The target is an HTH HARE-type domain-containing protein from Bradyrhizobium, possibly just one domain of it.

Target sequence: MADSALENAERRRDALAGEINALQQEIETKRKELERVKQFISDYMAFSSPTGELQFTLKPPPAPVAKKGKQTANPDRKIVGDHVERLLRKLGHPIPRDDLFMALKLDGVEIVGKDALMVLSTMMWRMQERFVRIPGKGYWLKWEPCPAVGYIPPPAPLMPPDYK

Starting minibinder: QNLNMSMDEFLDYLGEMQRTGSLALARMLMPQLQQWMKENKDDKNKYVQETFSDVEEILKERLSQ

Predicted structure:
Amino acid sequence: MADSALENAERRRDALAGEINALQQEIETKRKELERVKQFISDYMAFSSPTGELQFTLKPPPAPVAKKGKQTANPDRKIVGDHVERLLRKLGHPIPRDDLFMALKLDGVEIVGKDALMVLSTMMWRMQERFVRIPGKGYWLKWEPCPAVGYIPPPAPLMPPDYK
Amino acid sequence: QNLNMSMDEFLDYLGEMQRTGSLALARMLMPQLQQWMKENKDDKNKYVQETFSDVEEILKERLSQ
């Protein structure tokens, strides 16, 4: 009666369990690699920084990076970047600047200024570690492929990018 | 002259100049930047002013070679 249906369900159960196990193994492998890279960075900084250069090579905490915090009318660059990343991941394709401006505004992230589009352009340019502008297509995630427009990200560094 | 480019177009050319080392692009971009700096002299937006300063430094470095 349910022999083939049960067999199919059991097959799907086993396939899903195998996929989950494989993903968990990949996560664990990447976690171990991350720890090895962190240890290498720590050792390298201690070894190759005989004087005050250690503090210079240690990345200071980004807060408080108040270099542009004096402009109270515009949101923090990190907040803008986080919203842009979420939008791009949802859309799956690049977005032109003008459309990005409107999408951010609808999401409650308003860019202000005499030329607000210029302000947005400068913000995105300053986040070139996270985003890339594809001429004729718009902004995309720097480290993600985008087959729809033929974008191939640069090679991943040995250290993981600063993703979410 | 064709000084009606948008900031996005300008930044595209700047990226091309940085990738190729083109002195011709650097010479084309510097007048456009200087025009914007004059037009926005009184603009208190720090993102704009800091970007103008950083881009000018990039162009001057290329043009000095």

Every structure and every effect on binding described here is a computed prediction, not a measurement.

## Step 1: Positions 7 and 8

With binder Met7 to Leu and Asp8 to Glu, both in helix 1, binding to the target probably deteriorates. Leucine packs against the target's Met118 and Ser121, as methionine does. Glutamate keeps the salt bridges to target Arg97 and Arg133 but loses the hydrogen bonds to Ser121 and Tyr139, perhaps because it is one carbon too long. The starting design remains the best so far.

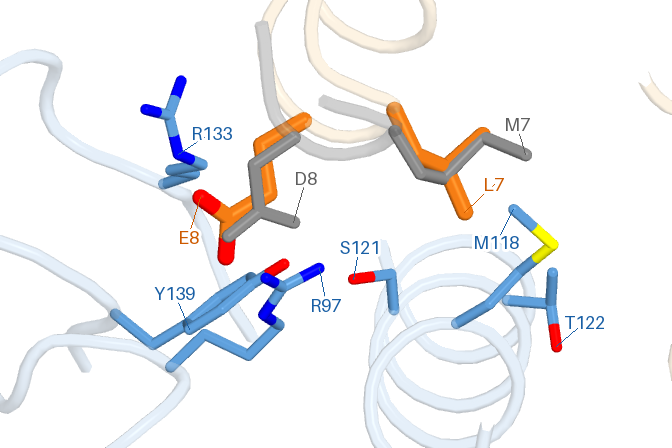
Asp8 to Glu and Met7 to Leu near target Arg97, Met118, Ser121, Arg133 and Tyr139, with old side chains gray, new ones orange and target residues blue. In every panel, a dashed line is a polar contact in that particular model; the text goes by what most predictions agree on, which may be fewer bonds.

## Step 2: Positions 39 and 51

Changing Glu39 to Ser and Thr51 to Met is predicted to hurt binding badly, and the binder finds no reliable placement. Glu39, in helix 2, only grazes target Lys114. Thr51, in helix 3, packs against target Thr122 and Trp125 and hydrogen-bonds to Arg126. Methionine is longer and has no hydroxyl, making it the likelier culprit. Both mutations are dropped.

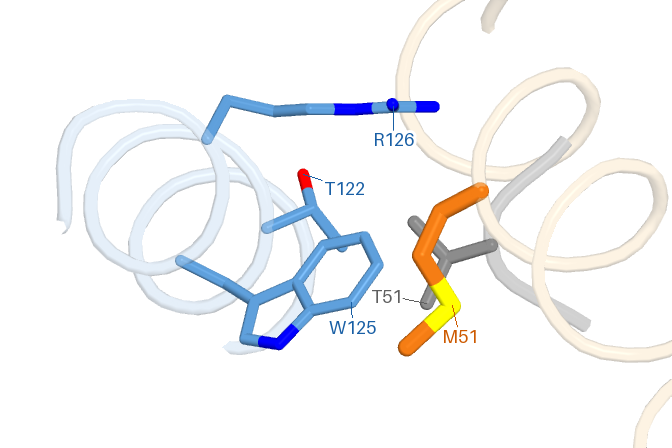
Thr51 to Met beside target Thr122, Trp125 and Arg126.

## Step 3: Positions 11 and 55

Predicted binding with Leu11 to Phe and Val55 to Thr worsens sharply, again without a dependable pose. Both original residues lie against target Trp125, and Leu11 also touches Ser121. One mutation adds bulk and the other puts a hydroxyl in a hydrophobic contact; this step cannot separate their effects. Neither is kept.

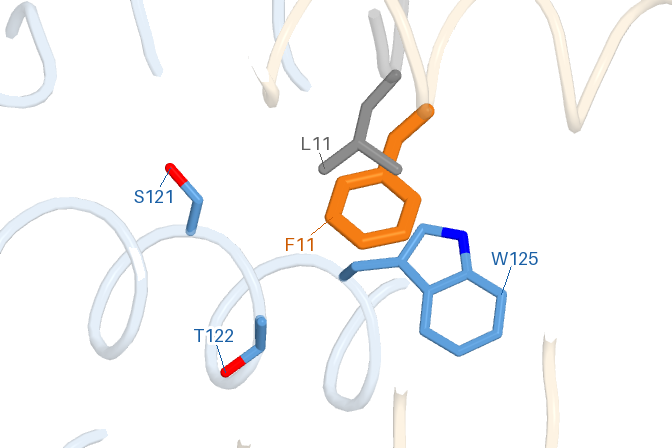
Leu11 to Phe beside target Ser121, Thr122 and Trp125.

## Step 4: Positions 47 and 50

The variant with Tyr47 to Phe and Glu50 to Gln has lower predicted affinity than the best design so far. Phenylalanine keeps the contact with target Met123 and adds one with Arg77. Gln50, however, only brushes target Arg126, where Glu50 makes a backbone hydrogen bond. That loss may matter, and the pair is set aside.

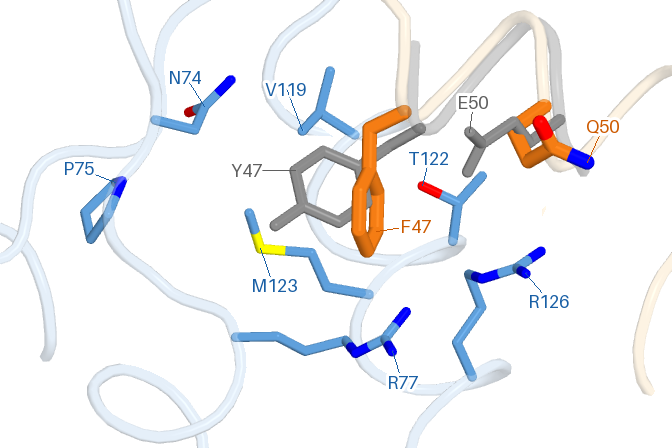
Tyr47 to Phe and Glu50 to Gln near target Arg77, Met123 and Arg126.

## Step 5: Positions 8 and 55

With Asp8 to Ser and Val55 to Phe, binding probably deteriorates severely, and no convincing complex forms. Serine cannot make salt bridges to target Arg97 and Arg133, while phenylalanine may crowd Trp125. Either could be responsible, and both are discarded.

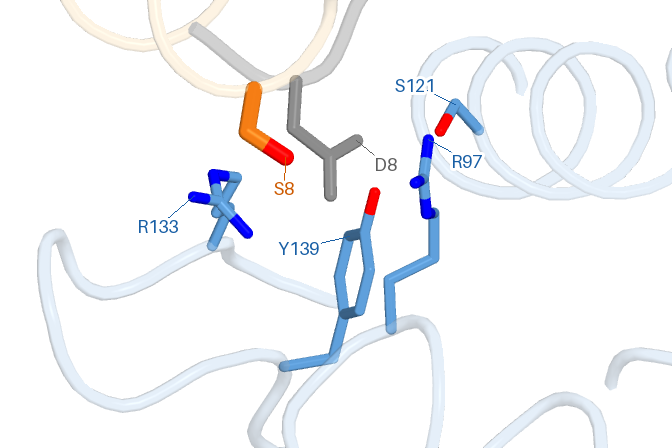
Asp8 to Ser among target Arg97, Ser121, Arg133 and Tyr139.

## Step 6: Positions 8 and 47

Changing Asp8 to Asn and Tyr47 to Arg is predicted to hurt binding greatly, leaving the pose uncertain. Asparagine has aspartate's shape without its charge, and Arg47 would bring a positive charge near target Arg77. Both plausibly suit this arginine-rich surface poorly, so the starting design stands.

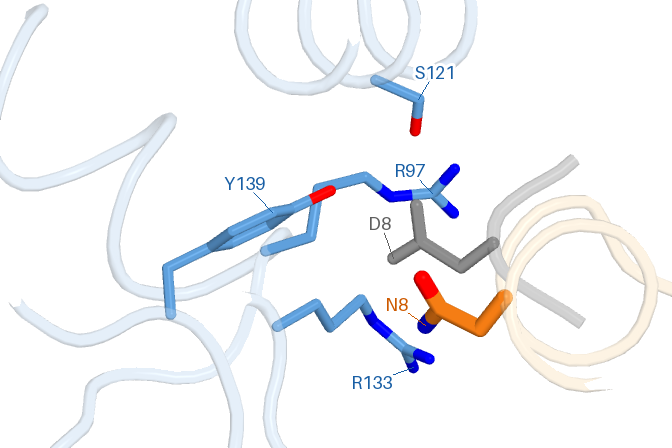
Asp8 to Asn, laid onto the earlier design's pose, with target Arg97, Ser121, Arg133 and Tyr139.

## Step 7: Positions 8 and 48

Modelled binding with Asp8 to Ala and Val48 to Ile worsens. Isoleucine retains valine's packing on target Met118 and Val119, and binder Tyr47 gains a hydrogen bond to the backbone of target Pro75. But alanine keeps only packing and a backbone hydrogen bond with Arg133. The missing salt bridges are the likely cost, and neither mutation stays.

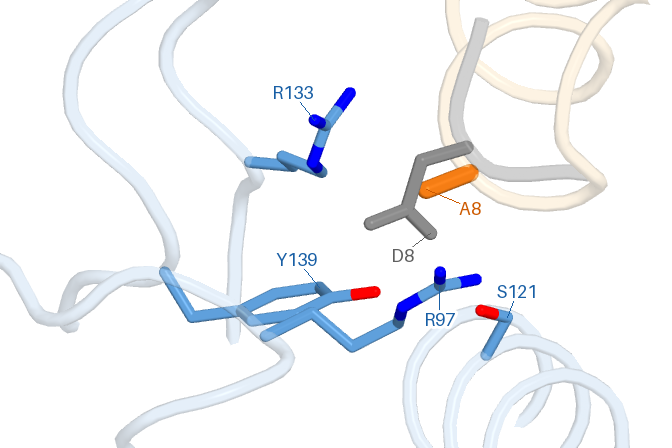
Asp8 to Ala with target Arg97, Ser121, Arg133 and Tyr139.

## Step 8: Positions 8, 11, 39 and 50

The variant with Asp8 to Gln, Leu11 to Met, Glu39 to Asp and Glu50 to Pro has far lower predicted affinity and no trustworthy pose. It removes the charge facing target Arg97 and Arg133, alters the packing on Trp125 and puts a proline in binder helix 3. Blame cannot be assigned, and all four are dropped.

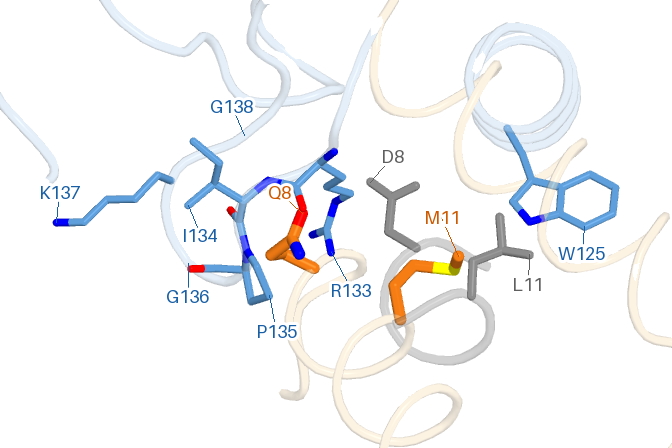
Asp8 to Gln and Leu11 to Met, laid onto the earlier design's pose, with target Trp125, Arg133 and Pro135.

## Step 9: Positions 11 and 47

With Leu11 to Phe and Tyr47 to Asp, binding probably improves greatly. Phe11 keeps target Ser121 and Trp125 and also reaches Thr122. Asp47 still packs on target Met123 and adds a salt bridge to Arg77. These gains apparently outweigh two losses: binder Val48's contact with Met118 and Glu50's backbone hydrogen bond to Arg126.

Neither mutation can take sole credit, but Phe11 is evidently tolerated here, which casts suspicion on Val55 to Thr in step 3. This becomes the best design so far.

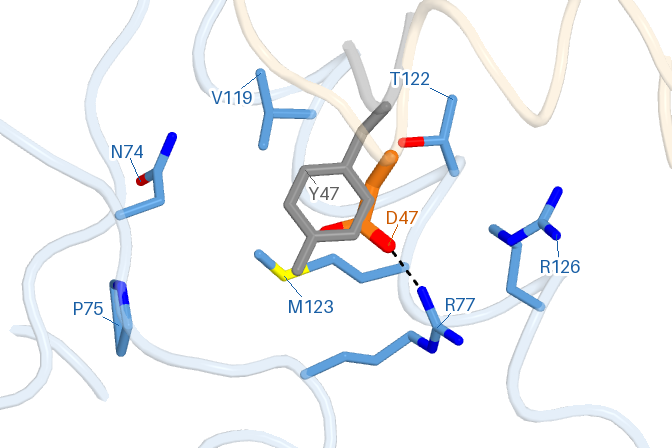
Tyr47 to Asp near target Arg77, Met123 and Arg126.

## Step 10: Positions 8 and 46

Changing Asp8 to Gln and Lys46 to Ala is predicted to hurt binding. Position 46 makes no lasting target contact either way. Gln8 hydrogen-bonds to target Arg133 but gives up both salt bridges and the bonds to Ser121 and Tyr139, which probably explains the decline. Neither is kept.

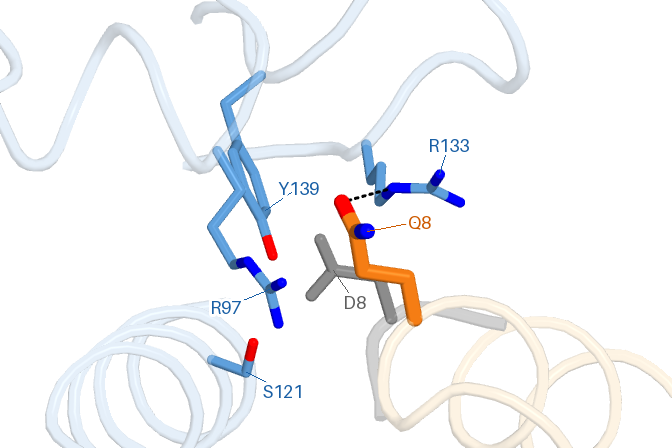
Asp8 to Gln among target Arg97, Ser121, Arg133 and Tyr139.

## Step 11: Positions 48 and 50

Computed binding with Val48 to Leu and Glu50 to Val worsens markedly, with no settled pose. In the best design so far, Val48 packs on target Val119 and Glu50 has a salt bridge to Arg126. Leucine may fit the first site poorly, and valine cannot pair with arginine. Both are rejected.

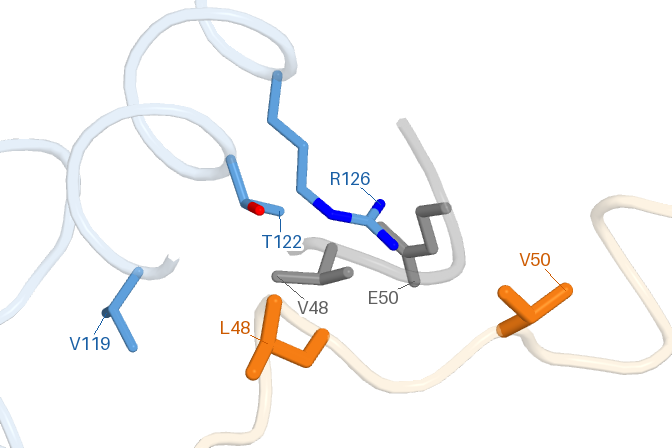
Val48 to Leu and Glu50 to Val beside target Val119, Thr122 and Arg126.

## Step 12: Positions 35 and 43

The variant with Gln35 to Glu and Asp43 to Asn has higher predicted affinity. Position 35, in helix 2, has no stable target contact. Loop residue 43 grazes target Lys114 before, and both Lys114 and Asp115 after, while binder Val48 regains Met118. Removing a negative charge near Asp115 might help, but the contacts explain little. Both mutations carry forward.

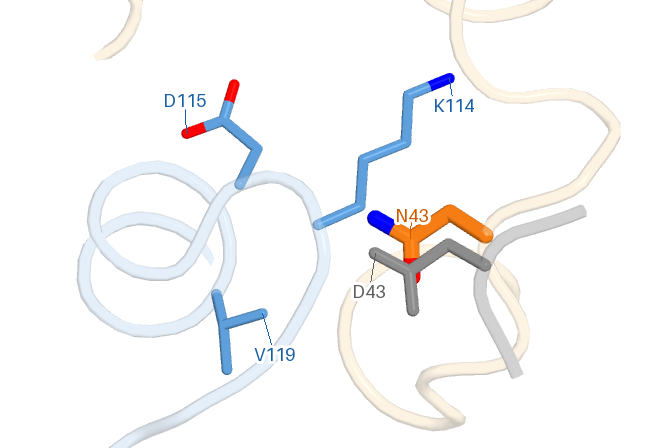
Asp43 to Asn near target Lys114, Asp115 and Val119.

## Step 13: Positions 11 and 54

With Phe11 to Glu and Asp54 to Phe, binding probably deteriorates drastically, and the binder cannot be placed reliably. A charge replaces the ring against target Trp125, and a ring replaces the salt bridge to Arg126. Each looks like a chemical mismatch, and neither stays.

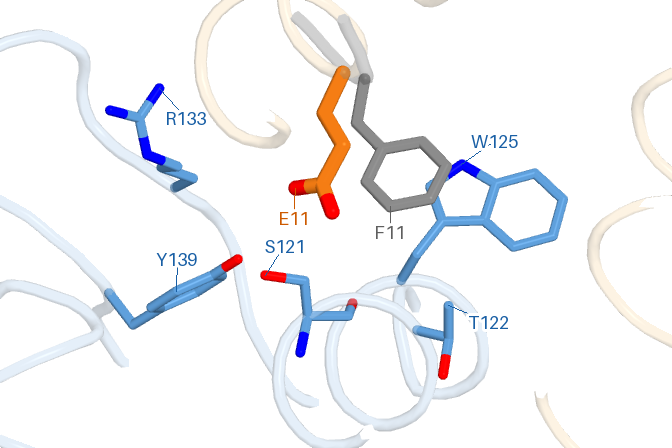
Phe11 to Glu, laid onto the earlier design's pose, with target Ser121, Thr122 and Trp125.

## Step 14: Positions 48 and 54

Changing Val48 to Tyr and Asp54 to Asn is predicted to hurt binding severely, again with no credible pose. Tyrosine may be too large for valine's place against target Met118 and Val119, and asparagine forfeits the salt bridge to Arg126. Both are dropped.

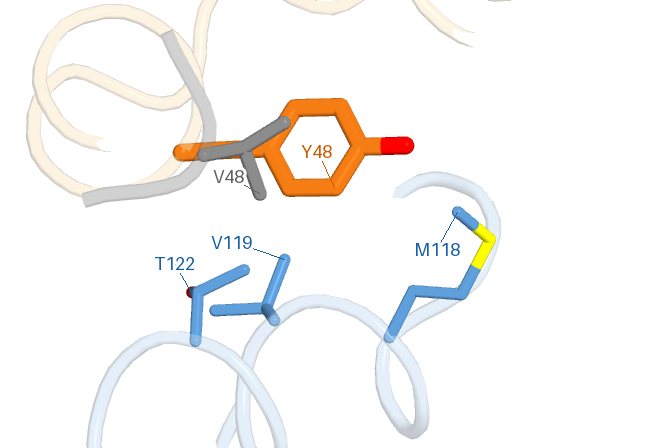
Val48 to Tyr against target Met118, Val119 and Thr122.

## Step 15: Positions 35, 45, 47 and 50

Predicted binding with Glu35 to Gln, Asn45 to Asp, Asp47 to Asn and Glu50 to Asp improves. Position 35 reverts and still makes no stable contact. Asp45, in the loop, keeps target Val119 and adds a hydrogen bond to Asn74. Asn47 stays on target Met123 and trades the Arg77 salt bridge for a hydrogen bond, while the shorter Asp50 only skims Arg126.

The new bond to Asn74 may contribute, though it is not tested alone. The salt bridges at 47 and 50 appear dispensable here, and all four mutations carry forward.

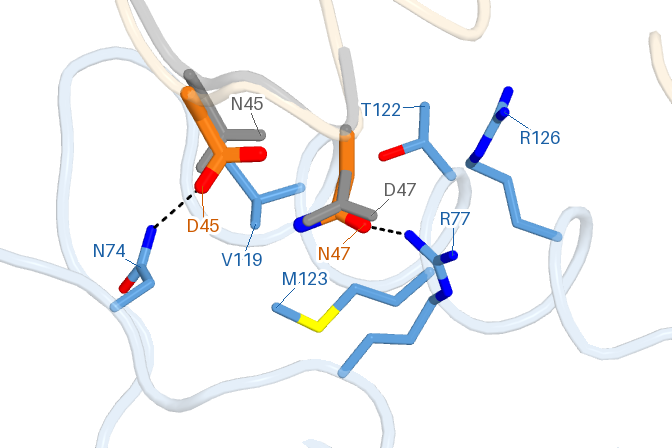
Asp47 to Asn and Asn45 to Asp near target Asn74, Arg77, Val119 and Met123.

## Step 16: Positions 7, 43, 54 and 58

The variant with Met7 to Ile, Asn43 to Ala, Asp54 to Val and Ile58 to Phe has much lower predicted affinity. Ile7 keeps target Ser121 but loses Met118, Ala43 loses its light contacts, and Val54 gives up the Arg126 salt bridge. Binder Asn40 also leaves Met118, and Asp42 leaves Lys114. New packing by Val54 and Phe58 on target Trp125, and by Thr51 on Arg126, apparently cannot compensate. None is kept.

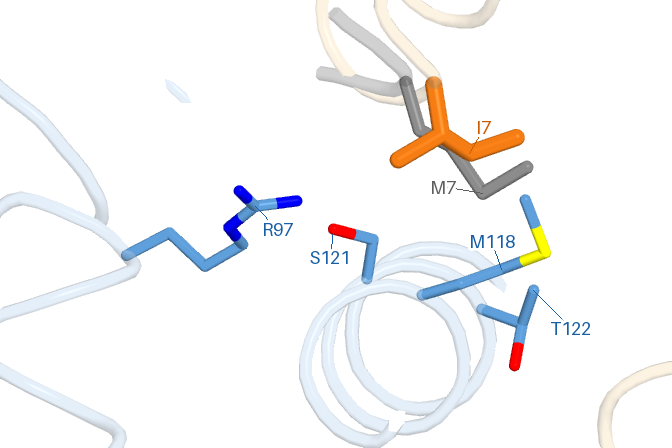
Met7 to Ile near target Met118, Ser121 and Thr122.

## Step 17: Positions 6 and 42

With Ser6 to Asp and Asp42 to Gly, both in loops, binding probably persists about unchanged. Position 6 has no steady contact either way. Gly42 loses the salt bridge to target Lys114, while binder Met7 gains contact with Thr122. That bridge seems to matter little, or its loss is offset. The mutations are not adopted.

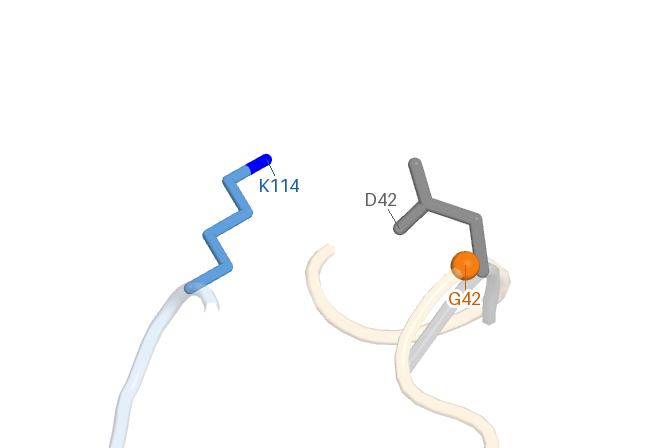
Asp42 to Gly beside target Lys114.

## The resulting design

The best design overall comes from step 15: QNLNMSMDEFFDYLGEMQRTGSLALARMLMPQLQQWMKENKDNKDKNVQDTFSDVEEILKERLSQ

It differs from the start by Leu11 to Phe, Asp43 to Asn, Asn45 to Asp, Tyr47 to Asn and Glu50 to Asp. It is predicted to bind far better, with a confidently modelled interface.

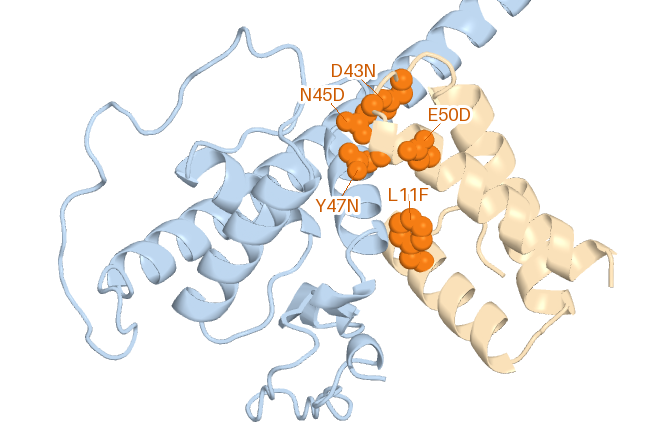
The final complex, with the target pale blue, the binder pale orange and side chains that differ from the start as orange spheres.

## What the target wants

The predictions favor a hydrophobic center ringed by acidic and polar residues. Binder Phe11, Leu14, Thr51 and Val55 cover target Trp125, while Met7, Trp36, Val48 and Phe52 gather around Met118. Position 11 accommodates an aromatic ring, whereas 48, 51 and 55 seem to prefer small, branched side chains.

Aspartate at 8 is the clearest preference: it meets target Arg97, Ser121, Arg133 and Tyr139, and every variant replacing it fares worse, though always alongside other mutations. Asp12 also pairs with Arg133, and all variants losing Asp54, the partner of Arg126, fare far worse. Near target Asn74 and Arg77, the predictions favor short polar residues, such as Asp45 and Asn or Asp at 47.

They argue against neutralizing Asp8 or Asp54, enlarging positions 48, 51 or 55, placing a charge at 11 or putting a positive residue at 47.